# Mutating a minibinder against a YCII-related protein

The target is a YCII-related domain-containing protein from Cellulomonas.

Target sequence: MTTATHLVLLRGDERAWEARTDDELAANSAAHVRFTALAAERGHTIVRGEELGPTALGKVVRRRAGTTTSVSDGPFGETTEIVGGLYLVATTDVDDLAALIADTLNEDAEIRPLVLHP

Starting binder: PEDNAMAQFFIDLAEGKLSRIRRRVKDPESRRGIAGLAREAVEIFIRAMPEELSPRQRRALDRLLDEFAAIERE

The two are predicted to dock like this:
Amino acid sequence: MTTATHLVLLRGDERAWEARTDDELAANSAAHVRFTALAAERGHTIVRGEELGPTALGKVVRRRAGTTTSVSDGPFGETTEIVGGLYLVATTDVDDLAALIADTLNEDAEIRPLVLHP
Amino acid sequence: PEDNAMAQFFIDLAEGKLSRIRRRVKDPESRRGIAGLAREAVEIFIRAMPEELSPRQRRALDRLLDEFAAIERE
């Protein structure tokens, strides 16, 4: 059974990410390969992972209390950090997952438990 | 057994890494170092999931292990 329990959101500065050299991209890619392998070894099952495209190719939908909904192109305009990727992970030890991310990845991360809906 | 989705995600990630090393990483020390880390990661993954790999996934991992090791020895 491989039902995910947590979502990992990888955050960072899109301009900095776009400025990376080929060597920096290769090092970052190697870090994610290593993270994935160590996660499996330590009992964290990566159910799915996705890299997200540029925010300019995305859409932003906003709602405000008492106003109409708007739709615009990305990025979500009030933050300097964006989500660049995600992992869906099945784990029973979120503290260990967080420690592993800290030891292996060069991106900021937010880990949120998933809510099952009946 | 059928392909394992987690293993396939890892294999695809590692194959992309191999391709990037071959095409983009020119500095010999960087090539060897990055390939060594990738080889270690493949070994760890195989150790973690020995019974859950399809035959074609096992062959892909074994090939990746050999290819990274060859670059590491350059």
């Amino acid at each position: 059974m491989t039902t995910a329990t947590h979502l990992v959101l990888l955050r960072g500065d899109e301009r900095a990410w776009e400025a990376r050299t080929d060597d920096e991209l290769a090092a970052n890619s190697a870090a994610h390969v290593r993270f994935t392998a160590l996660a499996a070894e330590r009992g964290h099952t990566i159910v799915r992972g996705e890299e997200l495209g540029p925010t300019a190719l995305g859409k932003v939908v906003r709602r405000r209390a008492g106003t109409t909904t708007s739709v615009s192109d990305g990025p979500f305009g009030e933050t300097t950090e964006i989500v660049g990727g995600l992992y869906l992970v099945a784990t029973t030890d979120v503290d260990d997952l967080a420690a592993l991310i800290a030891d292996t990845l060069n991106e900021d991360a937010e880990i949120r438990p998933l809510v099952l809906h009946p | 057994p059928e392909d394992n989705a987690m293993a396939q995600f890892f294999i695809d990630l590692a194959e992309g890494k191999l391709s990037r090393i071959r095409r983009r990483v020119k500095d010999p020390e960087s090539r060897r170092g990055i390939a060594g880390l990738a080889r270690e990661a493949v070994e760890i993954f195989i150790r973690a999931m020995p019974e859950e790999l399809s035959p074609r996934q096992r062959r892909a991992l074994d090939r990746l292990l050999d290819e990274f090791a060859a670059i590491e020895r350059e």

Every structure here is computed, and each mutation's effect comes from comparing predicted interfaces, not from measurement.

## 1. P1→S

P1 sits in a loop at the binder's N-terminus and makes no steady contact with the target. Predicted binding for P1→S seems level with that of the parent, meaning the best design so far. Serine finds no partner either, which probably explains the indifference. We keep the starting sequence.

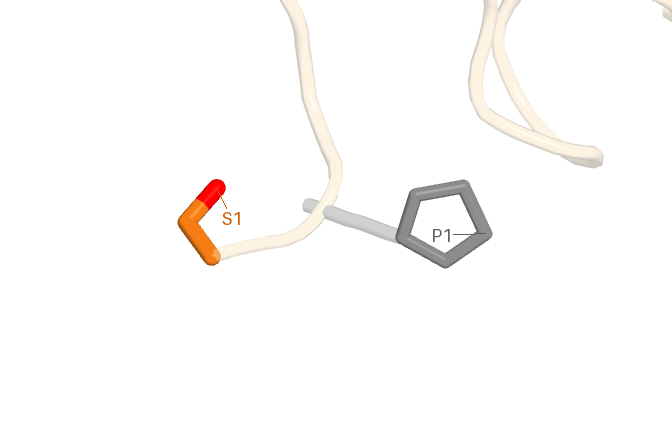
P1→S with the old binder laid onto the new pose, old side chain gray and new orange; target residues would be blue, but none is close enough to draw. These views use one predicted model apiece and draw its polar contacts as dashes; the description keeps to bonds found in a majority of the models.

## 2. A48→L

A48, on the binder's second helix, lies against the target's A40 and E41. Carrying A48→L, the binder is predicted to bind less well than the parent. The variant cannot be placed reliably on the target, but I suspect leucine needs more room than this spot offers. Alanine stays.

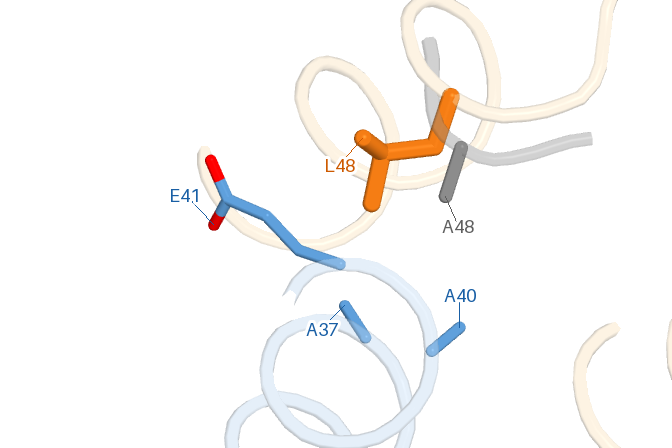
A48→L beside the target's A37, A40 and E41.

## 3. M6→Q, R24→H and L37→I

On the binder's first helix, M6 touches the target's T45 and R24 touches its D22. L37, on the second helix, has no steady partner. With all three mutations, predicted binding far surpasses the parent's.

Q6 and H24 keep the same partners, while I37 now reaches the target's A30 and R34, and the binder's L13 adds a contact with target T36. The new packing around I37 is a tempting explanation, but the mutations arrive together and none can claim the credit. This design becomes the parent.

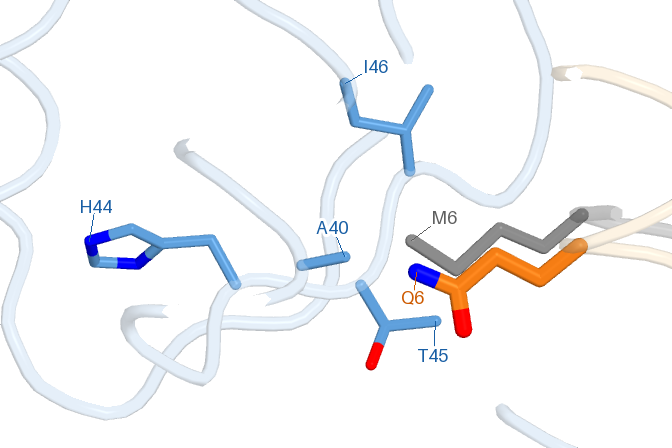
M6→Q with the target's A40, H44, T45 and I46.

## 4. I44→E

The binder's I44, in helix 2, rests on A37, L38 and E41 of the target helix. Changing it to glutamate makes the predicted hold much looser, and no dependable pose emerges. Putting a carboxylate on a largely nonpolar patch, next to the target's own acidic E41, is probably costly on both counts. We keep isoleucine.

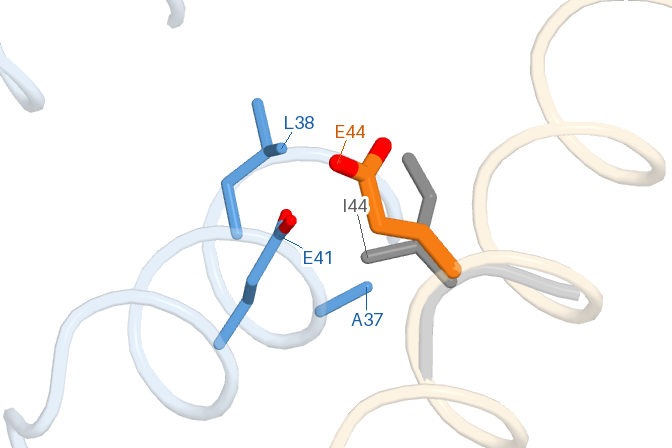
I44→E near the target's A37, L38 and E41.

## 5. F9→I

F9 reaches from binder helix 1 to the target's strands, meeting I46, G49 and Y87. Predicted binding strength for F9→I comes out below the parent's. Isoleucine only grazes target I46, V47 and R48, and loses G49 and Y87. Being hydrophobic is apparently not enough: a glycine leaves an open surface that a flat ring can cover better than a short, branched chain. F9 stays.

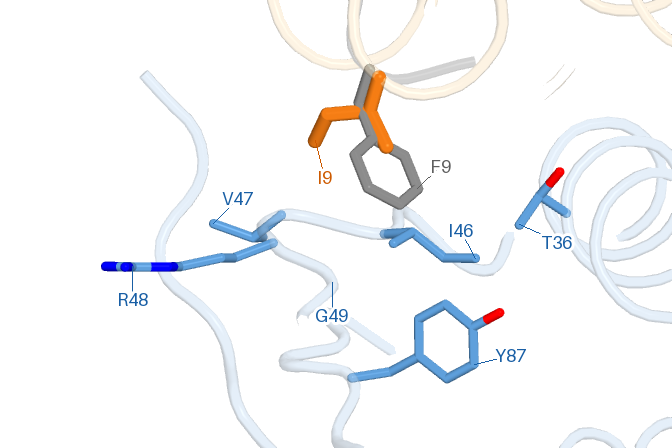
F9→I among the target's I46, V47, R48, G49 and Y87.

## 6. I37→S

The binder's I37, in helix 2, lies against the target's A30 and R34. With serine here, the binder is expected to bind more weakly than the parent. S37 just brushes R34, suggesting that it is too small and polar to replace the isoleucine's packing. Nearby, binder S30 loses a hydrogen bond to target D23, and binder D27 no longer sits close to that same acid. Any relief of repulsion seems insufficient, and I37 is retained.

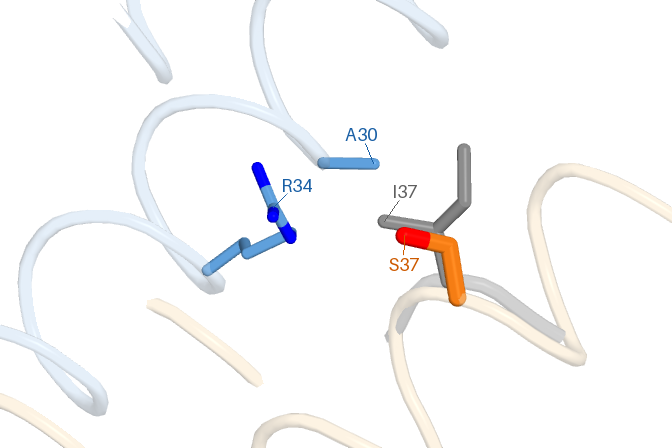
I37→S facing the target's A30 and R34.

## 7. F45→K

F45, on binder helix 2, covers the target's A37 and A40. Predicted binding by F45→K falls far behind the parent's, and the variant has no trustworthy placement. Two alanines make a low, nonpolar surface that should suit a ring and offer nothing to a lysine's charge. The phenylalanine remains.

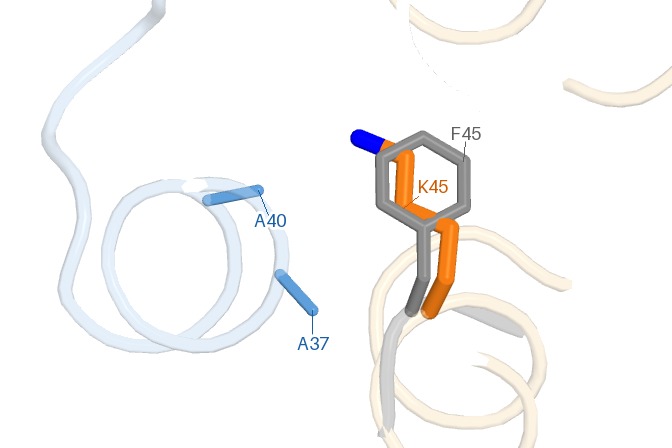
F45→K over the target's A37 and A40.

## 8. Q6→M, I37→E and E51→D

In the parent, Q6 touches target T45, I37 touches target A30 and R34, and E51 sits in a loop with no steady partner. Together, these mutations greatly loosen the predicted hold.

M6 actually spreads further, over the target's A40, T45 and I46, and binder F9 and L13 shift their contacts around target T36 and H32. D51 remains unengaged. E37 only skims target A30 and forms no salt bridge with R34, while binder D27 and S30 again lose touch with target D23. Given design 6, I suspect position 37, though this combination cannot isolate it. The parent stands.

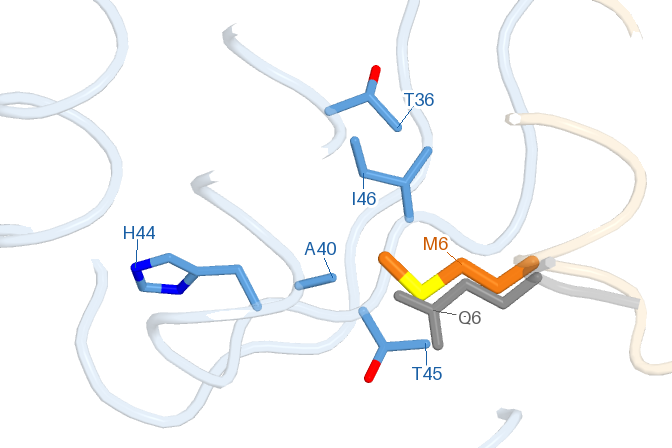
Q6→M with the target's T36, A40, H44, T45 and I46.

## 9. A14→Y

A14, in binder helix 1, makes only glancing contact with the target's V33. Predicted binding for A14→Y is far weaker than for the parent, and the pose becomes uncertain. A light contact need not mean there is a cavity to fill; tyrosine probably crowds the target helix or the binder's own side chains. We keep A14.

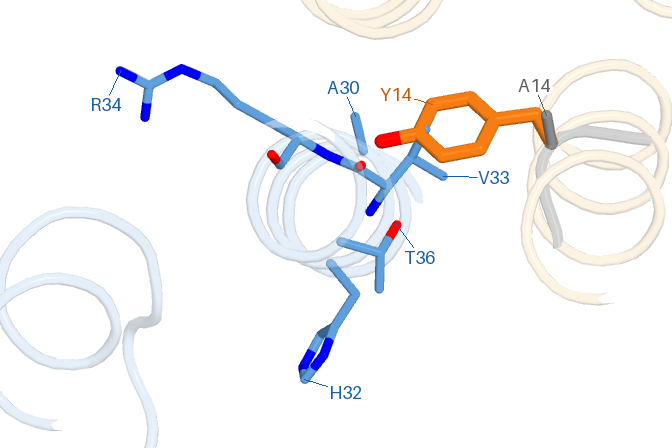
A14→Y laid onto the earlier design's pose, near the target's A30, H32, V33, R34 and T36.

## 10. A48→V

Here the binder's A48, against target A40 and E41, gains just two methyl groups. Carrying valine, the binder is poorer in predicted binding than the parent. V48 touches the same two residues, so the contacts alone don't explain the drop. Tight spacing would fit both this and the leucine result, and valine is also a poorer helix former. Alanine is kept.

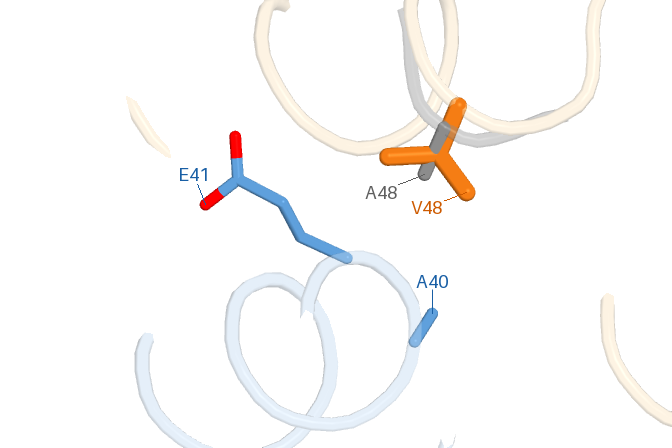
A48→V against the target's A40 and E41.

## 11. I34→F

I34, in binder helix 2, contacts the target's A26 and A27. Predicted binding by I34→F surpasses the parent's. The ring has the same partners and plausibly covers the two alanines more fully. There is some rearrangement too: binder D27 no longer lies near the like charge of target D23, binder I37 gives up target A30, and binder A41 gives up target R34. Reduced repulsion may contribute. This is the new parent.

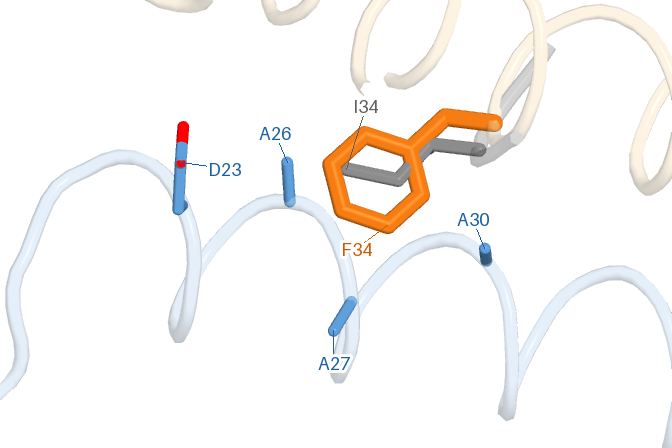
I34→F with the target's D23, A26, A27 and A30.

## 12. F9→N

The binder's F9 still spans target I46, G49 and Y87. Replacing it with asparagine leaves the predicted grip far looser. N9 makes only marginal contact with target I46 and R48. Isoleucine already seemed to lack the ring's reach, and asparagine gives up its nonpolar character as well, which may account for the larger loss. F9 is retained.

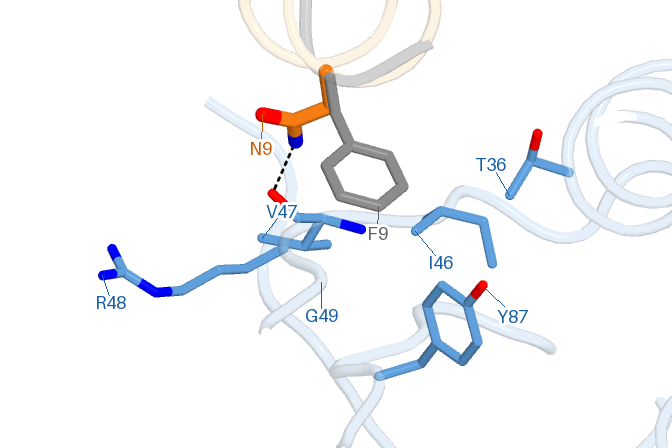
F9→N among the target's I46, V47, R48, G49 and Y87.

## 13. F9→M, S30→A and F34→E

These mutations remove the binder's ring on target I46, G49 and Y87, a helix 2 serine that grazes target D23, and the ring on target A26 and A27. Predicted binding strength drops far below the parent's.

M9 reaches target I46 and R48 but misses G49 and Y87. Binder A30 has no steady partner, E34 only skirts the target's A26, A27 and A30, and binder R20 loses target A26. Losing aromatic packing at two separate sites is the likely problem, though I cannot divide the blame. None is carried forward.

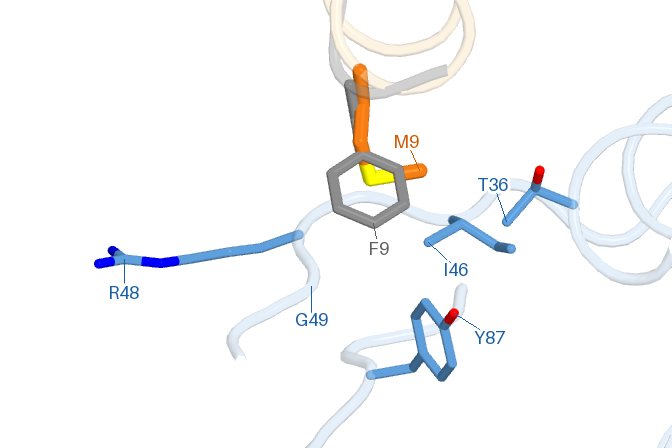
F9→M with the target's T36, I46, R48, G49 and Y87.

## 14. H24→R

H24, in binder helix 1, touches the target's D22. With the original arginine restored, the binder is essentially unchanged in predicted binding. R24 keeps the contact and adds a salt bridge to D22, but an ion pair at the edge of an interface may barely repay the cost of shedding water. This also suggests that R24→H contributed little to design 3. The parent keeps H24.

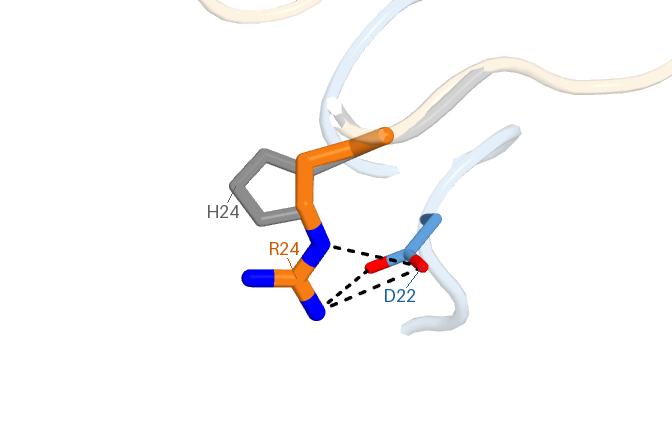
H24→R beside the target's D22.

## 15. A48→Q

This design puts a long, polar side chain where the binder's A48 meets target A40 and E41. Predicted binding by A48→Q trails the parent's by a wide margin, with no reliable pose to inspect. Leucine, valine and glutamine differ in chemistry but are all larger than alanine, so lack of space is the simplest shared explanation. A48 stays.

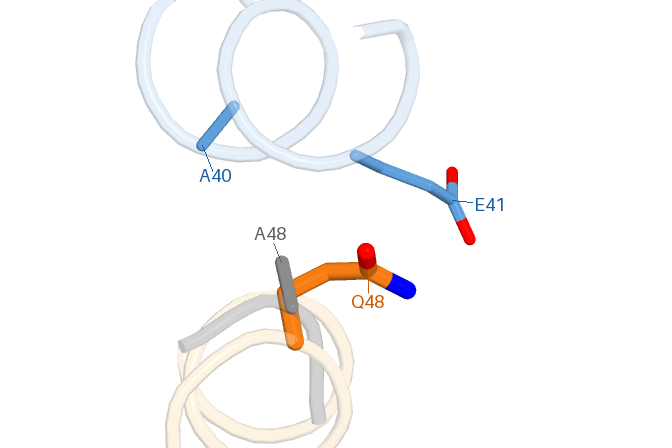
A48→Q near the target's A40 and E41.

## 16. L13→Y, I44→L and F45→Y

All three binder residues face the target helix: L13 at V33 and T36, I44 at A37, L38 and E41, and F45 at A37 and A40. The combination makes the predicted hold much weaker, and the binder cannot be positioned with confidence. The substitutions look modest, but they add bulk and two hydroxyls and move a branch point in what is probably a close fit. Any one might be responsible, and we keep the parent.

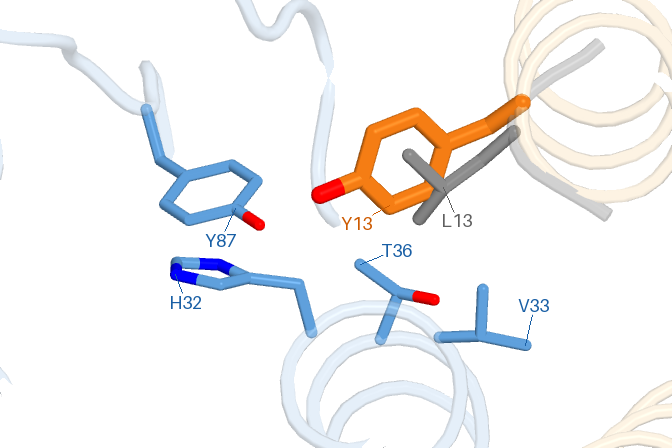
L13→Y with the target's H32, V33, T36 and Y87.

## 17. K17→L

K17, on binder helix 1, hydrogen-bonds to the backbone of target A26 and lies along S29, A30 and V33. Predicted binding for K17→L is stronger than for the parent. Leucine gives up the hydrogen bond and keeps the other three contacts. My reading is that this mostly nonpolar patch is better served by a hydrocarbon side chain than by a partly buried charge. This design becomes the parent.

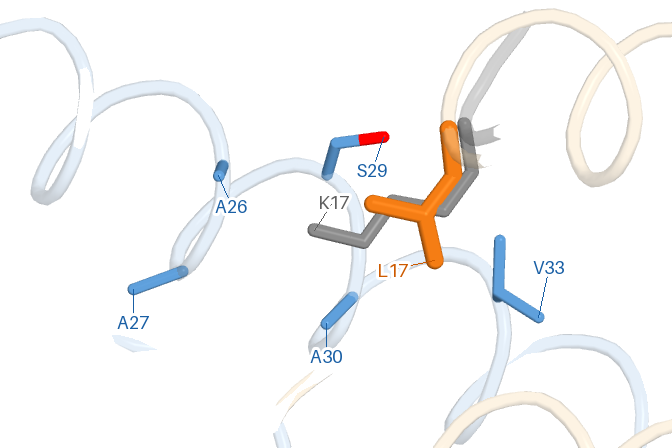
K17→L against the target's A26, A27, S29, A30 and V33.

## 18. Q6→F, F10→W and L17→Q

Along binder helix 1, Q6 touches target T45, F10 covers V33, T36 and A37, and L17 meets S29, A30 and V33. Carrying the three mutations, the binder is predicted to bind less well than the parent.

F6 and W10 keep their partners, and W10 adds a hydrogen bond to target T36. Q17 hydrogen-bonds to target S29 and the A26 backbone but lets go of A30 and V33. Binder R47 gains a salt bridge with target E41, while binder L13 loses target H32. The extra polar bonds apparently fail to offset the lost packing, although no single mutation is isolated. The parent is retained.

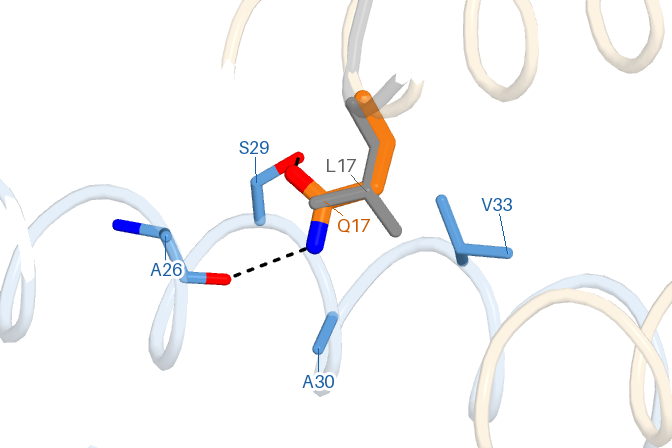
L17→Q with the target's A26, S29, A30 and V33.

## What this target wants from a binder

The best design overall is design 17, which carries M6→Q, K17→L, R24→H, I34→F and L37→I. Its interface is confidently modelled, and its predicted binding is far better than the starting design's.

Final binder: PEDNAQAQFFIDLAEGLLSRIRRHVKDPESRRGFAGIAREAVEIFIRAMPEELSPRQRRALDRLLDEFAAIERE

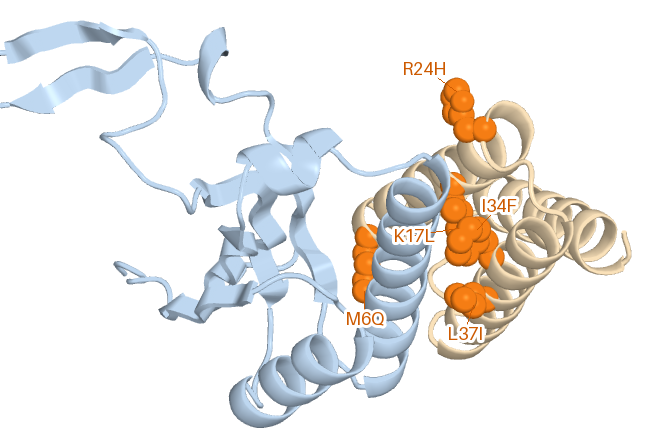
The final complex, with the target pale blue, the binder pale orange and side chains that differ from the start as orange spheres.

The predictions favor two binder helices laying nonpolar side chains along the target's alanine-rich helix. Phenylalanine suits binder position 34, over target A26 and A27, and position 45, over A37 and A40. At position 9, the ring reaching target I46, G49 and Y87 does better than the smaller replacements. Aliphatic residues fill in between: leucine at binder 17 against target A30 and V33, and isoleucines at 37 and 44 against target R34 and L38, respectively. Binder F10 and L13 flank target V33, though they were only changed in combinations.

The predictions favor keeping alanine at binder positions 14 and 48, and avoiding polar or charged replacements at 9, 37, 44 and 45. Positions 1 and 24 tolerate the swaps tried. An added hydrogen bond or salt bridge is no guarantee of better predicted binding here, and is best avoided when it costs nonpolar packing.